# Antibody substitutions against a Flavobacterium helix-turn-helix protein

The binder covers a helical face and the adjoining loop of a Cro/C1-type HTH DNA-binding domain-containing protein from Flavobacterium. All structures and outcomes here come from computer prediction and may not reflect real binding.

Target: MQSELDNIKETLTERIRILFMEQHNGNKLQFAKKVGCDEKTLRLVFDKNQGMTMNLFFKIAHALKVEPSELIKDLKIDFENDI

Starting antibody Fv: VH: DVQLQESGPSLVKPSQTLSLTCSVTGDSNTNDAYSWIRKFPGNRLEYMGYVEGDGYTTYNPSLKSRISITRDTSKNQYYLDLNSVTTEDTATYYCANRAGDYWGQGTLVTVSA VL: DIVLTQSPATLSVTPGNSVSLSCRASQSGFALYHWYQQKSHESPRLLIKATKELMSGIPSRFSGSGSGTDFTLSINSVETEDFGMYFCQQVSLNDITFGGGTKLEIK

Predicted starting complex, target first:
């Protein structure tokens, strides 16, 4: 379960990173200002696979101008694989 | 306005290291990411990799063993080093911002004995 | 690697006619698809970002569409300045690739 959750989180983060790189040219400082968070927070999420709160997730989706549903689309949890 | 310009040798011998510089001028942002792309004879484009404002790099897996992309933010310059070149590395080399809306003019590098 | 197959390799057109250029990805997944133009002796120019977003300064006769693995660049009423190479690009996590290109030439 934990490694599976890490994979789902990593996939979500990578989707966000792709959009961020394309819209903001990799500029974490600029993006952090648009999101309303610290640049360090983005580095922890992108580079250290730190989880994000739902509040941060929605702020990121808003800053990227993408529906939150599109970011999580087709992410699957294996309900048969509990910890 | 951001302007990019590639510079370096136009001729490199096989087995040597190809070293290029991208100079960024104008309203540049040192937190931006910058990329290297090359175009082979026959019009095939290959994305080589990019470096982020904090020095984090992402490389094309096919080049990962011999590529290095670095930056000097004080000079606003970005560097490509490609080791152990062969004639198959003959191409026009471009630098661009990561988003791809600003490109340098390109520089032809020929690898031949 | 995601392979992008562009077709046709060469497209001959009389100015004033409309054309569509195809880009097909070898596999599906979360990725962005872009279109570049490259004329003789020029650097690539980004025309369309993320399938359909027309870049500033690009004429409205250019448009993009597609989903899944099939993407199209359309040029409505081709003009003489439109001749040149067109490349699609996909951007996924650690895999950024270009198609082989379509040459648009005068008929």
């Amino acid at each position: 379960m934990q490694s599976e959750l890490d994979n789902i989180k990593e996939t979500l983060t990578e989707r966000i990173r792709i959009l961020f790189m394309e819209q903001h040219n990799g500029n974490k400082l600029q993006f952090a200002k648009k999101v309303g968070c610290d640049e360090k927070t983005l580095r922890l999420v992108f580079d250290k696979n730190q989880g994000m709160t739902m509040n941060l997730f929605f702020k990121i989706a808003h800053a990227l101008k993408v529906e939150p549903s599109e970011l999580i689309k087709d992410l699957k949890i294996d309900f048969e694989n509990d910890i | 306005d951001v302007q990019l310009q590639e510079s370096g040798p136009s001729l490199v011998k096989p087995s040597q290291t190809l070293s290029l510089t991208c100079s960024v001028t104008g309203d540049s942002n040192t937190n931006d990411a910058y990329s290297w792309i090359r175009k082979f004879p026959g019009n095939r484009l290959e994305y080589m990799g990019y470096v982020e404002g904090d020095g984090y790099t992402t490389y094309n897996p096919s080049l990962k063993s011999r590529i290095s992309i670095t930056r000097d933010t004080s000079k606003n310059q970005y560097y490509l080093d490609l080791n152990s070149v062969t004639t198959e590395d003959t191409a026009t080399y471009y630098c661009a911002n990561r988003a791809g809306d600003y490109w340098g003019q390109g520089t032809l590098v020929t690898v031949s004995a | 690697d995601i392979v992008l197959t562009q077709s046709p390799a060469t497209l001959s057109v009389t100015p004033g006619n409309s054309v569509s250029l195809s880009c097909r990805a070898s596999q599906s997944g979360f990725a962005l698809y872009h279109w570049y133009q490259q004329k003789s002796h020029e650097s690539p120019r980004l025309l369309i970002k993320a399938t359909k977003e027309l870049m500033s300064g690009i004429p409205s006769r250019f448009s993009g569409s597609g989903s899944g693995t099939d993407f199209t660049l359309s040029i409505n009423s081709v003009e003489t300045e439109d001749f040149g190479m067109y490349f699609c690009q996909q951007v996924s996590l650690n895999d950024i690739t270009f198609g082989g290109g379509t040459k648009l030439e005068i008929k």

Binder residues are marked HC (heavy chain) or LC (light chain) and numbered sequentially along each chain; unmarked residues are the target's. Each variant is built from and compared with the current lead, initially the starting design.

## HC D54P and LC L32W

HC D54 forms a salt bridge with K28 near the like-charged D47, while LC L32 rests against I18, L19 and E22. In this binder, substituting proline and tryptophan is predicted to reduce binding. No reliable pose emerges. Lost charge pairing or crowding could be responsible.

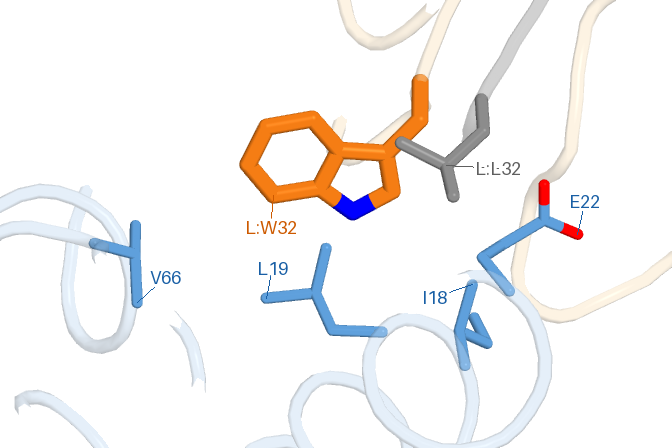
LC L32W beside I18, L19 and E22, with the old side chain gray, the new one orange and target residues blue. Only one of the repeated predictions is pictured each time, with dashes for its possible hydrogen bonds; some don't hold up in repeat predictions, and the text doesn't count them.

## LC F30E and LC L93E

LC F30 lies against R15, I18 and L19, and LC L93 against E14. Changing both to glutamate is flagged for a large predicted affinity loss. The binding pose becomes uncertain, perhaps because two acids replace hydrophobic groups near E14.

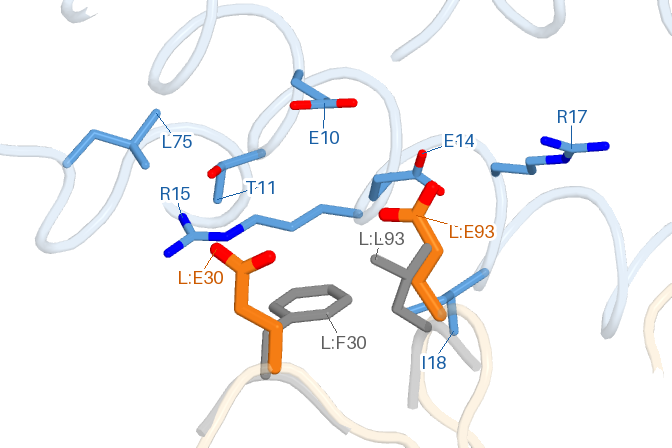
LC F30E and LC L93E overlaid on the earlier pose, near E14, R15 and I18.

## LC F30W

Tryptophan replaces the CDR-L1 phenylalanine that contacts R15, I18 and L19. This variant is the stronger predicted binder and becomes the current lead. The contacts are unchanged, but the larger ring probably covers them more fully.

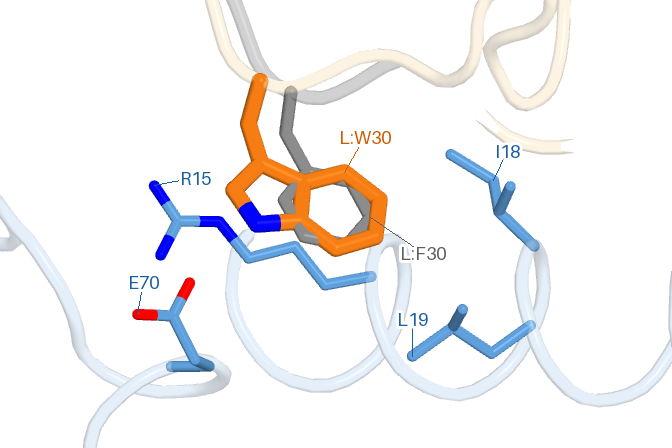
LC F30W with R15, I18 and L19.

## HC R98Y

HC R98, in CDR-H3, contacts M21, pairs with E22 and hydrogen-bonds to N25 through its backbone. Tyrosine here is not expected to alter binding and is not retained. It keeps the backbone bond and lies against M21 and E22, while HC Y50 gains a hydrogen bond to R17. These contacts may offset the lost salt bridge.

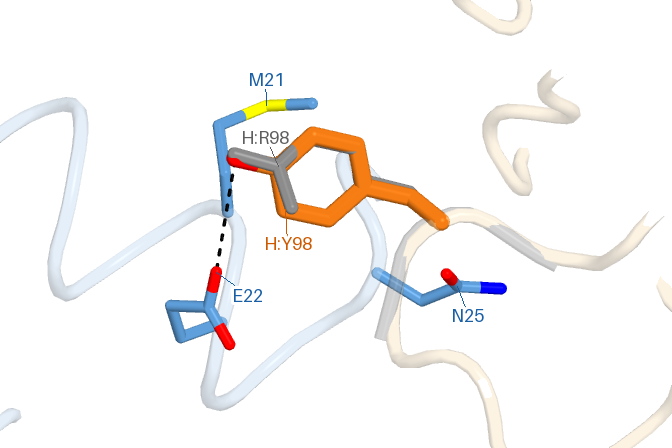
HC R98Y with M21, E22 and N25.

## HC N97S

HC N97 sits against N25. Shortening it to serine registers as a probable no-op for predicted affinity, and the current lead stands. Serine hardly reaches N25, but HC A99 now rests against that residue, possibly compensating.

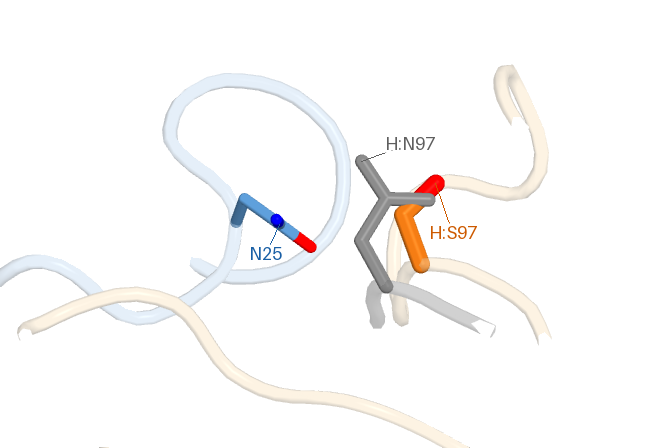
HC N97S beside N25.

## HC A33K and LC L93S

HC A33 shares a backbone-to-backbone hydrogen bond with N25, and LC L93 contacts E14 and R17. The lysine and serine variant is modelled as a far weaker binder. HC K33 meets M21, LC S93 only grazes E14 and I18, and both HC 33 and HC R98 lose their backbone bonds to N25. Disrupted loop recognition is a plausible cause, though neither substitution is isolated.

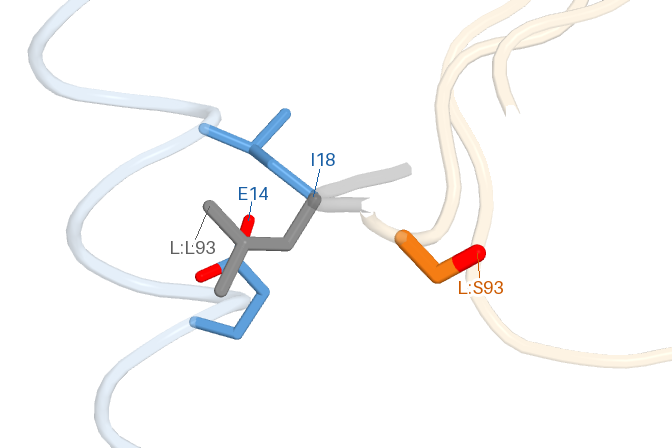
LC L93S near E14 and I18, with the old binder overlaid on the new pose.

## LC W30E

LC W30 covers R15, I18 and L19. Glutamate here is predicted to reduce binding sharply. No dependable pose is found. Despite the nearby R15, a carboxylate probably suits neither the hydrophobic pair nor the neighboring E14 and E70.

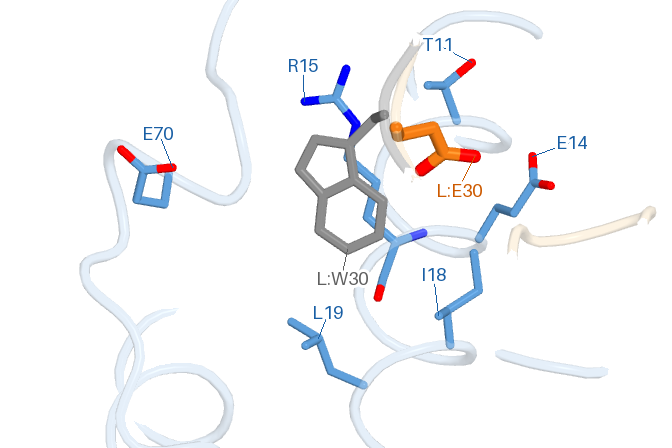
LC W30E overlaid on the earlier pose, near E14, R15, I18, L19 and E70.

## LC W30D

Aspartate replaces the same tryptophan over R15, I18 and L19. The flag is for a large computed affinity loss. The pose is again unresolved, suggesting that this patch rejects negative charge at either side-chain length.

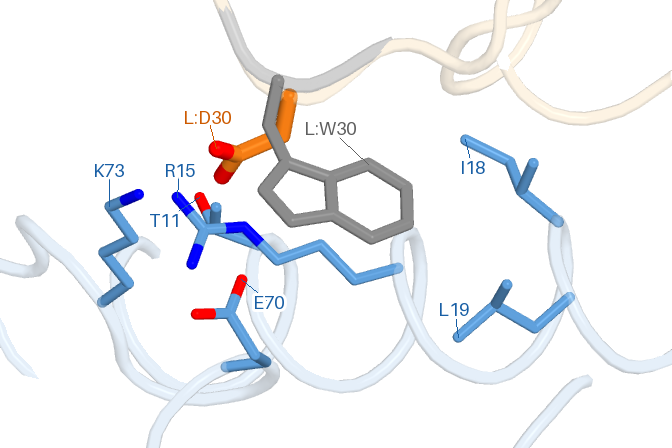
LC W30D overlaid on the earlier pose, near R15, I18, L19 and E70.

## HC N31Y and HC A99E

HC N31 touches N27, and the HC A99 backbone bonds to N25. With tyrosine and glutamate, the variant is a much weaker predicted binder. Yet HC Y31 reaches both N27 and L29, and HC E99 keeps the bond while resting against N25. These contacts do not explain the loss, although another acid near E22 may be unfavorable.

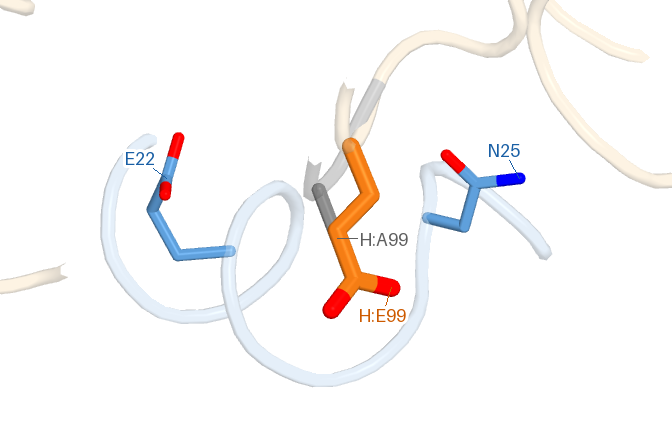
HC A99E with E22 and N25.

## HC Y56K

HC Y56, in CDR-H2, only brushes R17. Lysine is predicted to boost binding, and this variant becomes the current lead. HC K56 forms a salt bridge with D47 despite lying near the positive R17, while HC N97 gains a hydrogen bond to N25 and HC R98 settles against it. The benefit could come from the new charge or from removing the ring.

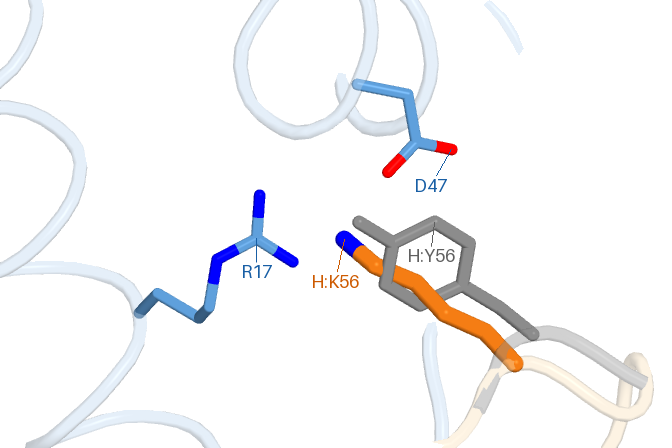
HC Y56K with R17 and D47.

## HC R98Y and HC D101E

HC R98 contacts M21, E22 and N25, whereas HC D101 scarcely reaches N25. The tyrosine and glutamate pair is flagged for a predicted affinity gain and joins the current lead. HC Y98 lies against M21 and E22, HC E101 hydrogen-bonds to N25, and LC K49 loses its bond to the E22 backbone. HC R98Y alone was neutral earlier, so the longer acid may contribute, but it is never tested separately.

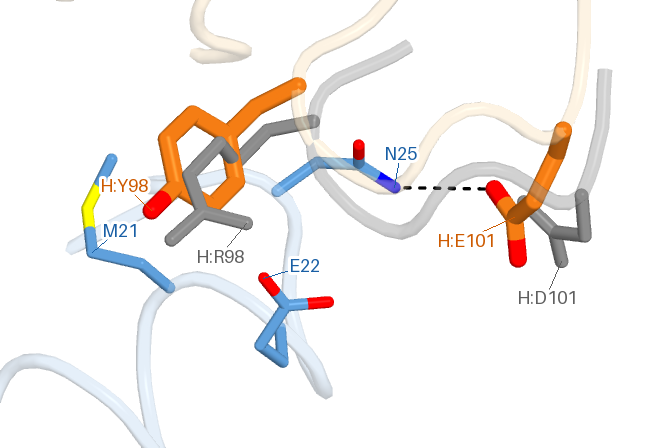
HC R98Y and HC D101E with M21, E22 and N25.

## HC Y98G

Glycine removes the ring that spans M21 and E22. This variant is the weaker binder in the model. HC G98 makes little contact, its backbone bond to N25 disappears, and bonds to R17 and D47 are lost elsewhere. Neighboring residues pick up M21 and E22 but apparently cannot replace the ring.

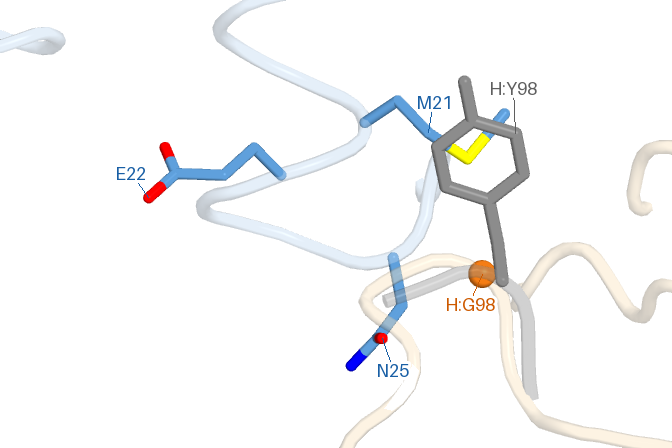
HC Y98G with M21, E22 and N25.

## HC K56G

HC K56 pairs with D47 close to R17. Glycine is predicted to leave binding about the same, so lysine stays. HC G56 has no stable target contact. The salt bridge thus seems dispensable, perhaps offset by repulsion from R17, and the earlier gain may reflect removal of tyrosine.

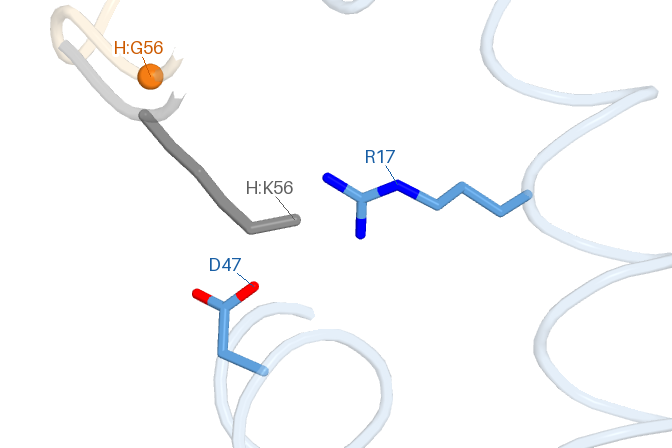
HC K56G with R17 and D47.

## HC Y98Q

Glutamine replaces the tyrosine lying against M21 and E22. The substitution is flagged for a predicted affinity loss. HC Q98 keeps M21 and the backbone bond to N25 but gives up E22, which LC K49 now contacts. Reaching both M21 and E22 from HC 98 appears to matter.

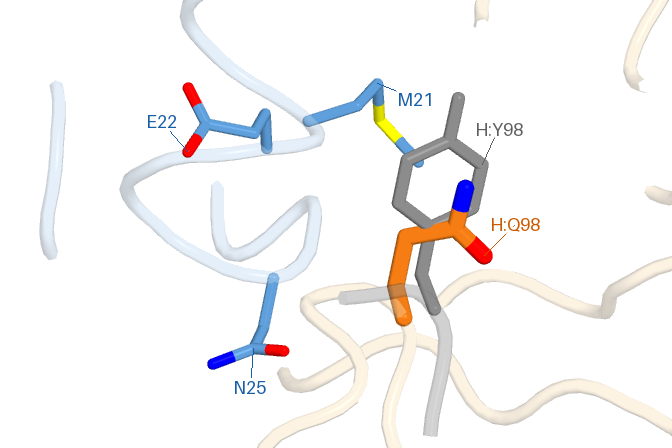
HC Y98Q with M21, E22 and N25.

## HC Y98V and LC V91A

HC Y98 engages M21, E22 and N25, while LC V91 only skims I18 and E22. The valine and alanine variant is the weaker predicted binder. HC V98 retains only M21, and LC A91 grazes I18. This fits the other losses at HC 98, though either substitution could contribute.

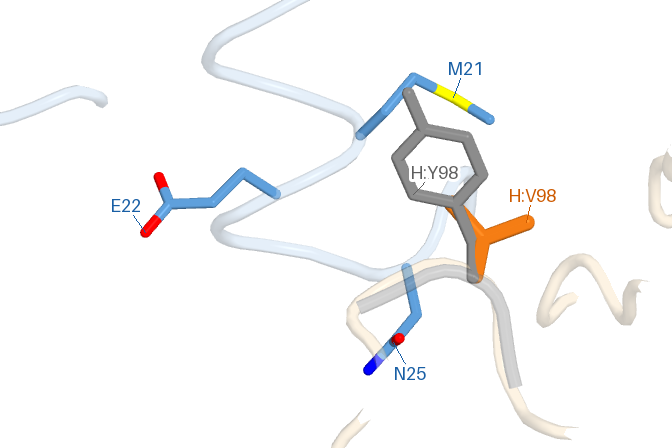
HC Y98V with M21, E22 and N25.

## LC W30Q and LC V91H

LC W30 covers R15, I18 and L19, and LC V91 lightly touches I18 and E22. Together, glutamine and histidine are not expected to alter binding, and neither is retained. LC Q30 shifts to E14 and R15, LC H91 remains marginal, and LC L93 gains R17 and M21, possibly compensating. An aromatic at LC 30 is evidently not essential in this combination.

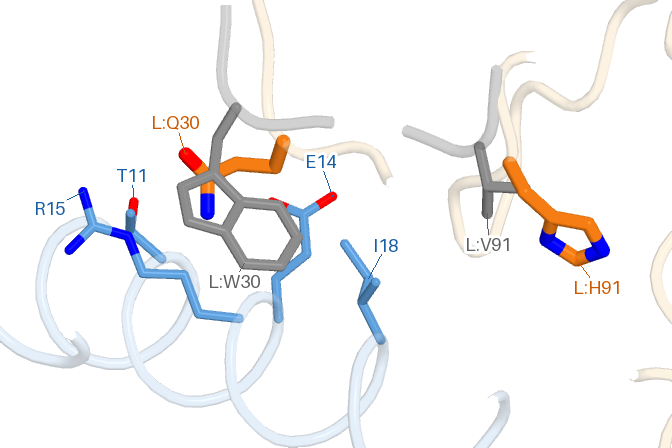
LC W30Q and LC V91H near E14, R15 and I18, with the old binder overlaid on the new pose.

## Final design and target preferences

The best design carries LC F30W, HC Y56K, HC R98Y and HC D101E. It is predicted to bind far better than the start, with a confidently modelled interface.

Final sequence: VH: DVQLQESGPSLVKPSQTLSLTCSVTGDSNTNDAYSWIRKFPGNRLEYMGYVEGDGKTTYNPSLKSRISITRDTSKNQYYLDLNSVTTEDTATYYCANYAGEYWGQGTLVTVSA VL: DIVLTQSPATLSVTPGNSVSLSCRASQSGWALYHWYQQKSHESPRLLIKATKELMSGIPSRFSGSGSGTDFTLSINSVETEDFGMYFCQQVSLNDITFGGGTKLEIK

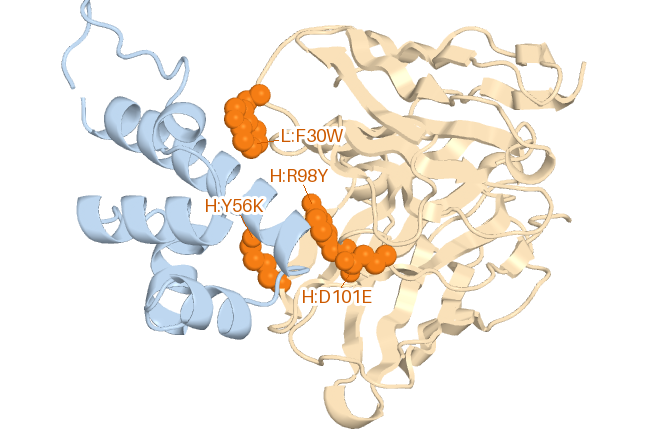
The final complex, with the target pale blue, the binder pale orange and substituted side chains as orange spheres.

On the helix, the predictions favor tryptophan at LC 30 over R15, I18 and L19, with leucine kept at LC 32 and LC 93. At HC 98 they favor a side chain reaching both M21 and E22, as tyrosine and arginine do. In the loop, they favor hydrogen bonds to N25 from the backbones of HC A33, HC Y98 and HC A99 and, tentatively, from glutamate at HC 101. Lysine or glycine serves at HC 56.

The predictions argue against acids at LC 30 and against glycine, glutamine or probably valine at HC 98. Bulky or charged replacements for HC A33 and HC A99 also look risky, although that evidence comes only from paired substitutions.